Antibody Fv design against a Ramlibacter HTH RpiR-type domain

This site asks a binder to satisfy opposite charges at close quarters. Its helices are crowded with arginines, acidic residues sit among them, and a short glycine-tyrosine-aspartate loop offers some surface for packing. The target is an HTH RpiR-type domain-containing protein from Ramlibacter, possibly just one domain of it.

Target sequence: MLDRIRSMGPRLPPAERRVGELALKDPAAFSRWPVSEIAKRSGVSTPTVVRFCRSLGYDGLTDLKERLARMTSTEPPHGR

Starting Fv: VH: EVQLQESGPSLVKPSQTLSLTCSVTGDTIGLPRWSWIRKFPGNKLEYMGYIFLDGYTGYHPSLKSRISITRDTSKNQHYLQLSSVTTEDTATYYCANLINGYWGEGTLVTVSA VL: DIVLTQSPATLSVTPGDSVSLSCRASQSVQDGLHWYQQKSHESPRLLIKYASQLVSGIPSRFSGSGSGTDFTLSINSVETEDFGMYFCQQRYPKFKTFGGGTKLEIK

Predicted structure:
């Protein structure tokens, strides 16, 4: 999943890209934050956070967060 | 544009393993999950399970003891195996990306002696 | 498991009629409901994403509404090409489930 966020970044609208950058910076924290906190930290609206998830091929934030939580518990952090 | 195509035997004997291949072509960026669905006689659709491109799988609890989904990323293929089949497993089998509505053509598999 | 109940099971209509198909979920799925059409000998065709988003290339006579547990697919002025099966599909949780279908048939 994280590799897909990196490869998708140039193809995303600027607002959705900001959400992706936050997810890459701290995937574990991202997986725990509610949609409102992600929106606030990314400087975007909550609908933009949902659109980001769907651009990556997930149904929404809950779907993406379930996958992220498993990756951060079983994979080494990328770029750390 | 994404294209999916199922392939494999159309007839399987009871107690054997049903094995199908899904071949995927086109731009799969942003499509992290691939699913298997079957349609029984009488138009009932059953979601069987999924695989992520990193190999992580999830199986419907009713099939968990009999199902295996695997992949070969170099061939852009994923595979369904369903063991110990009975005539009740007779169905049309589809591979799909359900979020974007990409479906294969489907393949009828008949389980018969 | 989330159960999706579609009604009616069969709907017989004349071309030109406007119709509504119902899908009810056993618990809230928010906007996480897709609508598919499947004609004889064809693969399912996605019509509506996330309750109300019309898929590119689908005729505007199709529309979707609802949220939570109660969803409707509407076809304004049914055409002869619209006859076939219609399925709803929930997207939450991870094991997607389908409704039992509504058969739209010519009267």

All structures and outcomes here are model predictions, not experimental results. Binder residues are marked HC (heavy chain) or LC (light chain), and unmarked residues are the target's. Numbering is sequential along each chain. Each candidate was built on and compared with the incumbent, the best design so far.

1. HC Leu53→Thr + HC Ile99→Met. The leucine grazed Arg4, and the isoleucine packed against Gly57, Tyr58 and Asp59. The predicted verdict was beneficial, and this became the incumbent. The threonine hydrogen-bonded to Arg4 and the methionine kept the loop packing, although LC Tyr92 lost its contacts with Arg54 and Asp59. A polar partner for the arginine or a more flexible fit over the loop could explain the gain.

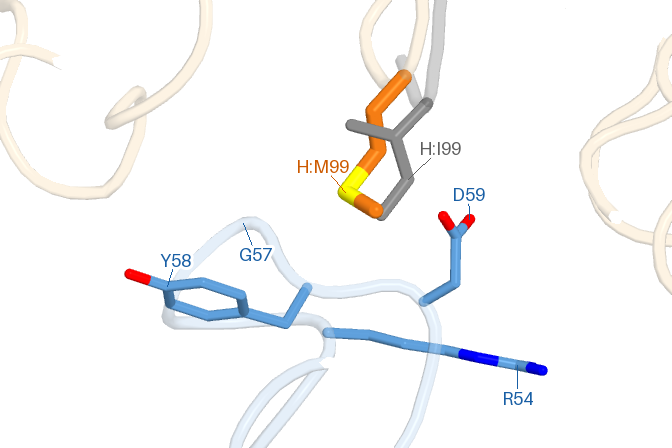
HC Ile99→Met beside Arg54, Gly57, Tyr58 and Asp59, with the old side chain gray, the new one orange and target residues blue. Each close-up shows one of several predicted models, with close polar atoms joined by dashes; only those that persist from model to model count as bonds in the text.

2. LC Tyr50→Ala. This CDR-L2 tyrosine lay against Arg54 and hydrogen-bonded to Asp59. With alanine, predicted affinity fell steeply, and the complex could not be modelled reliably. A methyl group presumably could not replace the ring's broad contact with the arginine.

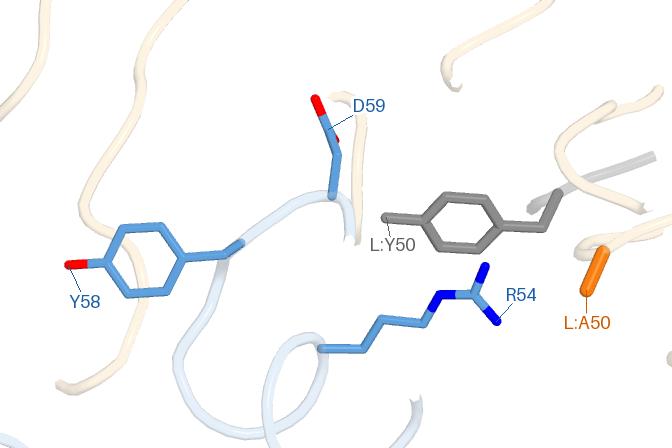
LC Tyr50→Ala with Arg54, Tyr58 and Asp59.

3. HC Met99→Lys + LC Lys94→Asp. The methionine covered Gly57 through Asp59, while the lysine had no stable partner. Introducing the pair greatly decreased predicted affinity and left the binding mode uncertain. Burying a charge against the loop may have been costly, but the LC charge reversal could also be responsible.

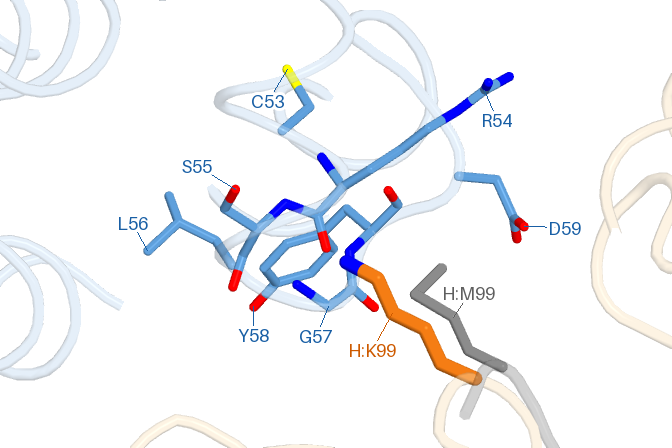
HC Met99→Lys laid onto the earlier design's pose, with the stretch from Cys53 to Asp59.

4. HC Phe52→Trp + HC Asp54→Pro. In CDR-H2, the phenylalanine rested on Tyr58 and Arg67, and the aspartate formed a salt bridge with Arg67. This candidate was predicted to be severely detrimental, with no dependable pose. Proline removed a charge partner and restricted the backbone, a plausible cause that was not tested separately.

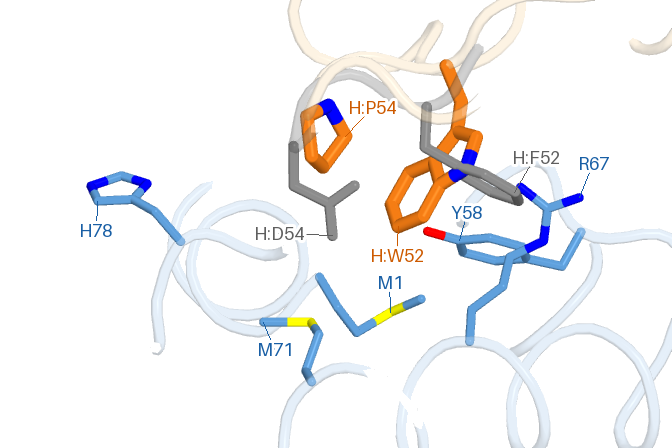
HC Phe52→Trp + HC Asp54→Pro near Tyr58, Arg67 and Met71.

5. LC Tyr92→Leu. This CDR-L3 tyrosine had made no persistent contact since the first candidate. With leucine, predicted affinity rose, and the mutation was kept. The leucine did not engage the target either, so the contacts leave the gain unexplained.

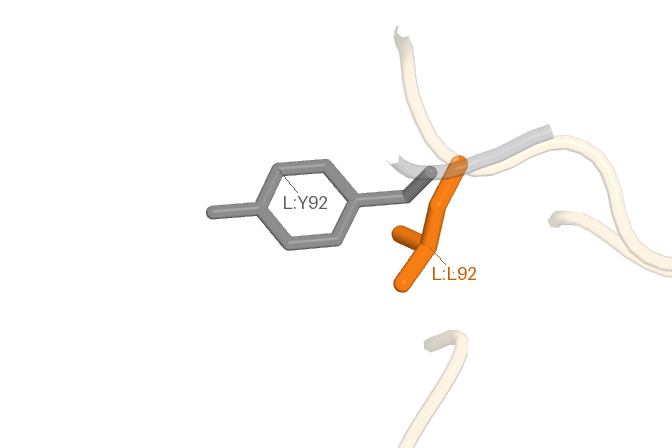
LC Tyr92→Leu, with no target residue close enough to be drawn.

6. HC Thr28→Val + HC Tyr56→Ser. The threonine's backbone hydrogen-bonded to Arg4, and the tyrosine packed on Arg67 and Arg70. These mutations left predicted affinity about unchanged and were not kept. The valine only brushed Arg4, while the serine hydrogen-bonded to Arg67 and still touched Arg70. New salt bridges, HC Arg33 to Asp59 and HC Asp54 to Arg70, may have offset the losses.

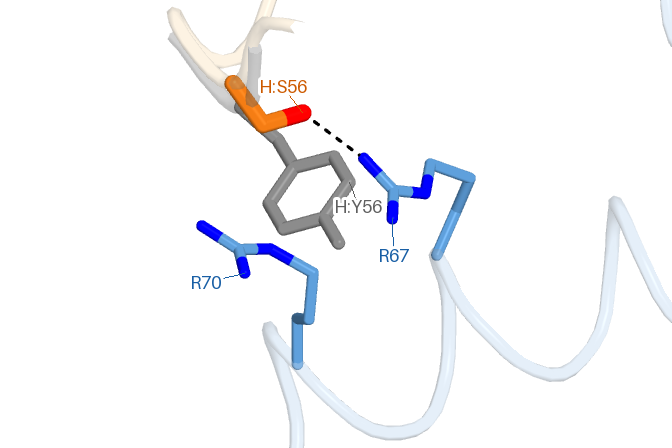
HC Tyr56→Ser with Arg67 and Arg70.

7. HC Phe52→Glu + HC Thr53→Glu. The phenylalanine sat on Tyr58 and Arg67, and the threonine by now scarcely reached Arg4. The modelled verdict was beneficial, giving a new incumbent. HC Glu52 paired with Arg70, and HC Glu53 packed and formed a salt bridge with Arg4. HC Asp54 gained packing on Arg67 and a bridge to Arg70, while HC Tyr56 left Arg67. An acidic CDR-H2 probably suited this arginine cluster, though neither glutamate can be credited alone.

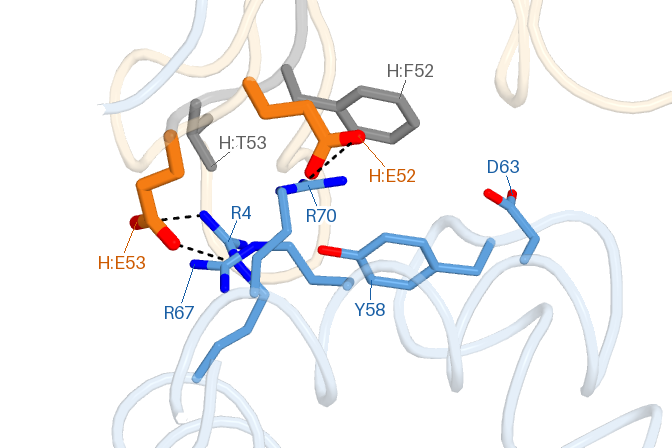
HC Phe52→Glu + HC Thr53→Glu among Arg4, Tyr58, Asp63, Arg67 and Arg70.

8. LC Gly32→Tyr. The CDR-L1 glycine had no regular contact. With tyrosine, computed affinity stayed about where it was, and the incumbent stood. The ring packed on Asp59, but apparently added little at a residue that already had several partners.

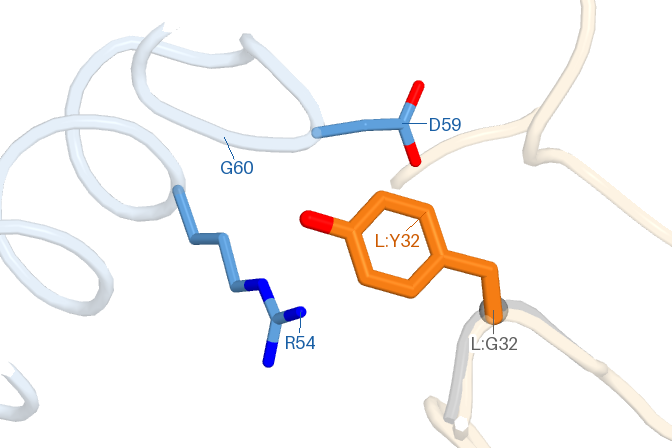
LC Gly32→Tyr near Arg54, Asp59 and Gly60.

9. HC Pro32→Leu. The CDR-H1 proline nestled against Gly57 and Tyr58. Introducing leucine decreased predicted affinity. It kept those contacts and reached Arg4, but its neighbours lost theirs: HC Asp27 with Arg11, HC Thr28 with Arg4, and HC Ile29 with Met8. The compact, rigid proline probably held the whole loop in position.

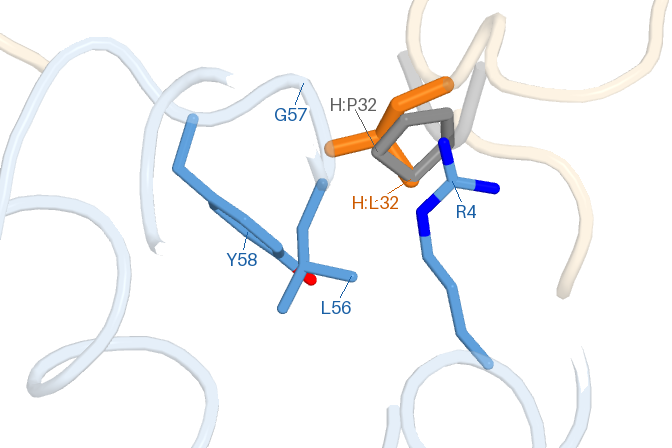
HC Pro32→Leu with Arg4, Leu56, Gly57 and Tyr58.

10. HC Gly30→Ser + LC Tyr50→Phe. The glycine lightly touched Arg4, Met8 and Ser55 through Gly57, and the tyrosine contacted Arg54 and Asp59. The pair was predicted to be inconsequential and was not kept. The serine packed on Met8, and the HC Ile29 backbone gained a hydrogen bond to Arg4. The phenylalanine stayed on Arg54 without the bond to Asp59. Set beside the alanine result, this suggested that the ring mattered more than its hydroxyl, although the serine may have compensated.

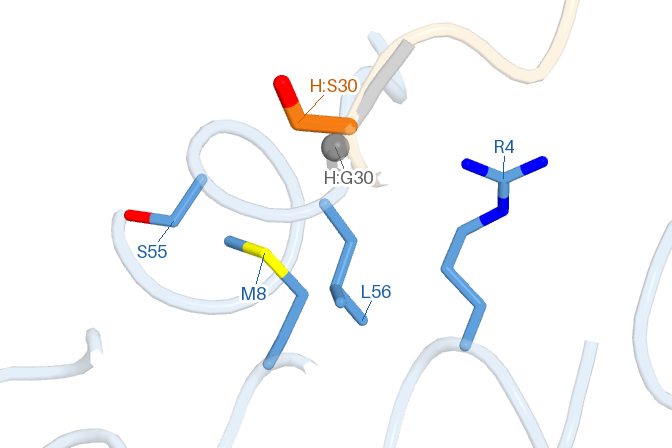
HC Gly30→Ser with Arg4, Met8, Ser55 and Leu56.

11. HC Asp54→Glu + HC Tyr56→Gln. The aspartate bridged Arg67 and Arg70 and made a backbone hydrogen bond to Arg80, while the tyrosine lay on Arg70, Pro77 and His78. With both mutations, predicted affinity fell. The glutamate merely skimmed Met1 and Arg67, and the glutamine retained only Arg70, though HC Glu52 gained packing on Arg67. Since serine had been tolerated at HC 56, I suspect the longer acid, which kept the charge but lost the salt bridges.

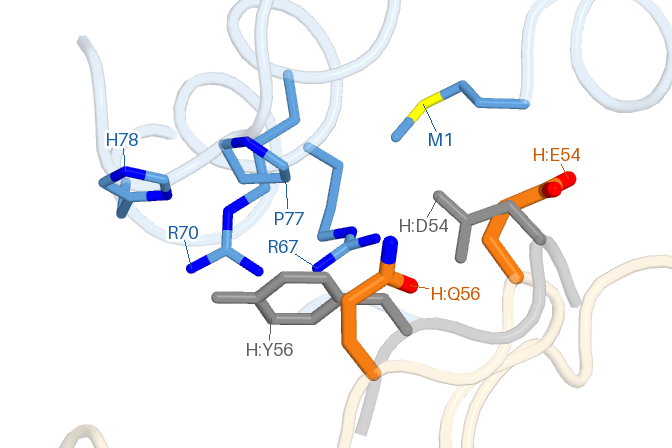
HC Asp54→Glu + HC Tyr56→Gln with Arg67, Arg70, Pro77 and His78.

12. LC Tyr50→Glu + LC Arg91→Lys. The tyrosine contacted Arg54 and Asp59, and the arginine both packed and formed a salt bridge with Asp59. Introducing these sharply decreased predicted affinity, and no trustworthy pose emerged. Losing the ring again probably hurt, as might placing an acid near Asp59. The lysine's share was unknown.

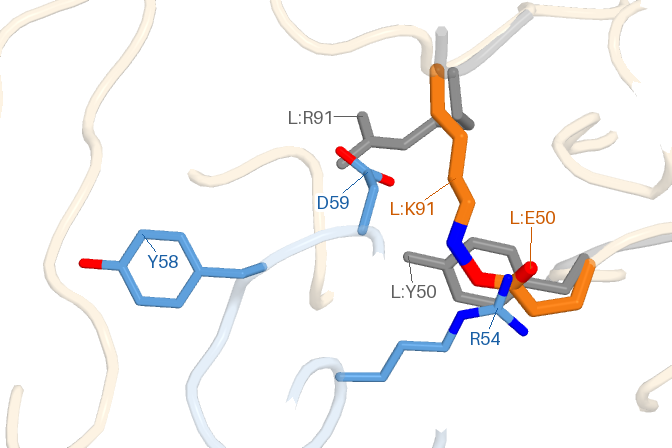
LC Tyr50→Glu + LC Arg91→Lys laid onto the earlier design's pose, with Arg54, Tyr58 and Asp59.

13. HC Thr28→Gln + HC Glu52→Trp. The threonine's backbone bonded to Arg4, and the glutamate paired with Arg70. The computed effect was negligible, so the incumbent remained. The glutamine hardly met Arg4, while the tryptophan spread across Tyr58, Asp63 and Arg67. HC Tyr56 regained Arg67, but HC Asp54 stopped packing there and HC Arg33 lost its bridge to Asp63. Broad packing seemingly made up for lost charge pairs, which also pointed to proline as the likelier problem in candidate 4.

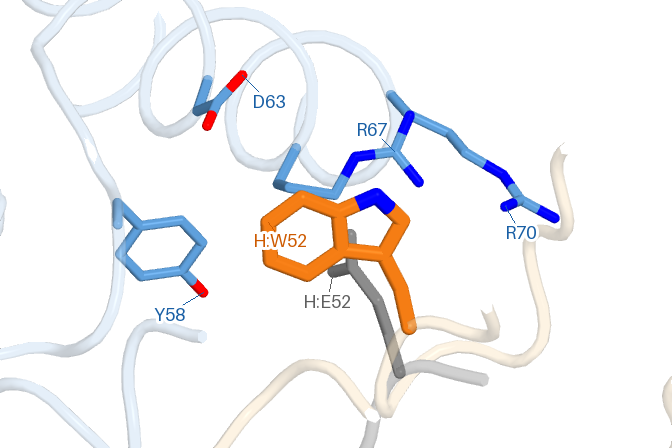
HC Glu52→Trp with Tyr58, Asp63, Arg67 and Arg70.

14. HC Pro32→Leu + HC Glu52→Phe. The proline sat on Gly57 and Tyr58, and the glutamate bridged to Arg70. With this pair, predicted affinity dropped a long way. The leucine again added Arg4, while HC Thr28 lost Arg4 and HC Ile29 lost Met8. The phenylalanine returned to Tyr58 and Arg67, and HC Asp54 lost its packing on Arg67. The drop exceeded that for leucine alone, suggesting an added cost at HC 52.

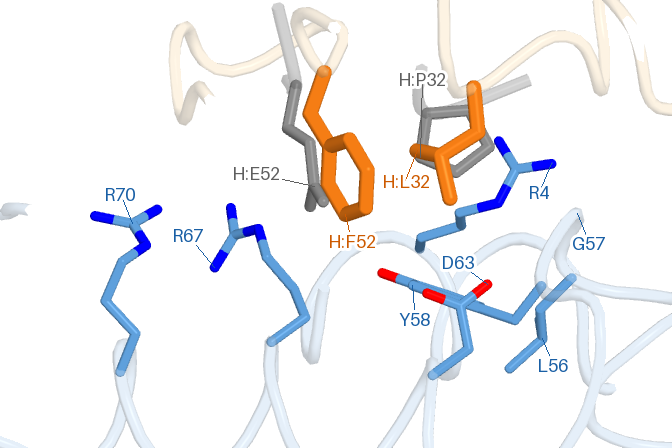
HC Pro32→Leu + HC Glu52→Phe with Arg4, Gly57, Tyr58, Arg67 and Arg70.

15. LC Pro93→Arg + LC Phe95→Ile. Neither CDR-L3 residue had a lasting contact. Introducing the pair increased predicted affinity, and it became the incumbent. The new side chains also stayed off the target, but LC Lys94 between them gained a salt bridge to Asp63. A reshaped loop may have presented that lysine better.

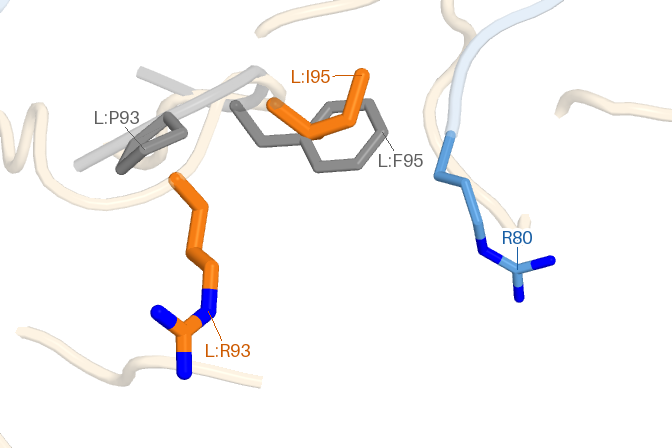
LC Pro93→Arg + LC Phe95→Ile with Arg80.

16. HC Pro32→Leu + HC Glu52→Phe, on the new incumbent. The proline still packed on Gly57 and Tyr58, and the glutamate bridged to Arg70 while lying close to the like-charged Asp63. The predicted verdict was strongly detrimental. Both replacements packed as before, and HC Tyr56 gained a hydrogen bond to Arg70. However, packing was lost between HC Ile29 and Met8, HC Glu53 and Arg4, and HC Asp54 and Arg67, suggesting that both HC loops were disturbed.

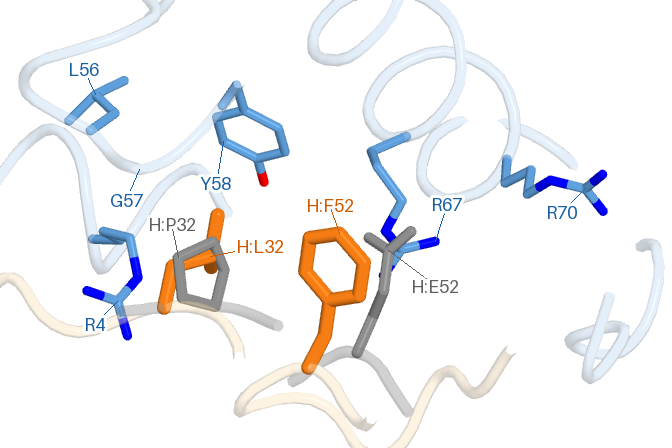
HC Pro32→Leu + HC Glu52→Phe with Arg4, Gly57, Tyr58, Arg67 and Arg70.

17. HC Glu52→Phe + LC Val29→Ile. The glutamate lay near Asp63 and paired with Arg70, while the valine had no steady partner. With these mutations, predicted affinity fell. The isoleucine stayed clear of the target, and the phenylalanine packed on Tyr58 and Arg67. HC Tyr56 took over packing on Arg67 from HC Asp54, and LC Lys94 lost both its Asp63 bridge and its unfavorable approach to Arg70. Phenylalanine probably repaid the lost salt bridges less well than the larger tryptophan had, though the isoleucine may have contributed.

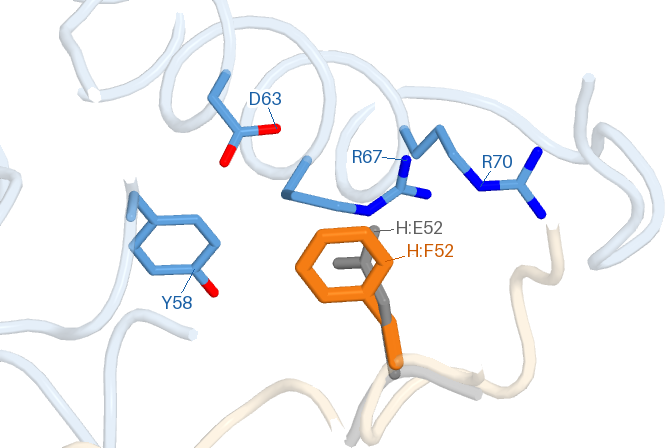
HC Glu52→Phe with Tyr58, Asp63, Arg67 and Arg70.

Candidate 15 was the best overall, with a confidently modelled interface and far better predicted binding than the start. It carried HC Phe52→Glu + HC Leu53→Glu + HC Ile99→Met + LC Tyr92→Leu + LC Pro93→Arg + LC Phe95→Ile.

Final Fv: VH: EVQLQESGPSLVKPSQTLSLTCSVTGDTIGLPRWSWIRKFPGNKLEYMGYIEEDGYTGYHPSLKSRISITRDTSKNQHYLQLSSVTTEDTATYYCANLMNGYWGEGTLVTVSA VL: DIVLTQSPATLSVTPGDSVSLSCRASQSVQDGLHWYQQKSHESPRLLIKYASQLVSGIPSRFSGSGSGTDFTLSINSVETEDFGMYFCQQRLRKIKTFGGGTKLEIK

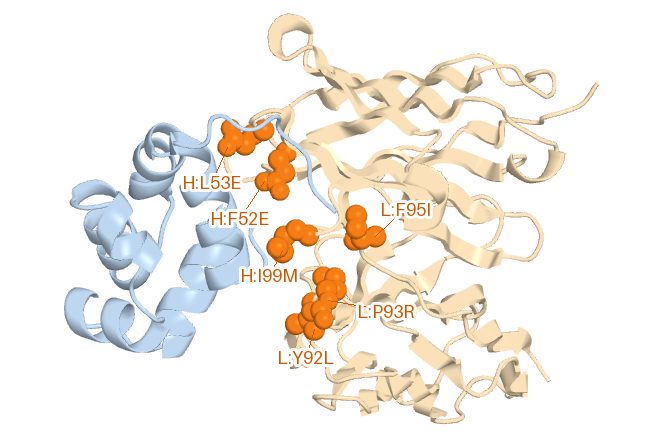
The final complex, with the target pale blue, the binder pale orange and side chains that differ from the start as orange spheres.

For this target, the predictions favor matching charge patch by patch. Arg4, Arg67 and Arg70 were met by acids at HC 52 to 54, with the short aspartate apparently best at HC 54 and tryptophan a tolerated alternative at HC 52. HC Asp27 and LC Asp31 paired with Arg11 and Arg54. The acidic patch of Asp59, Asp63 and Glu66 took basic partners: HC Arg33, LC Arg91, LC Lys94 and LC Lys96.

For packing, the predictions favor an aromatic ring at LC 50 against Arg54, proline at HC 32 and a nonpolar side chain at HC 99 over the Gly57 loop, with HC Ile29 on Met8 and Arg11. They argue against stripping the LC 50 ring or putting leucine at HC 32. On evidence from paired mutations only, they also disfavor lysine at HC 99, acid at LC 94, proline or glutamate at HC 54, and restoring phenylalanine at HC 52.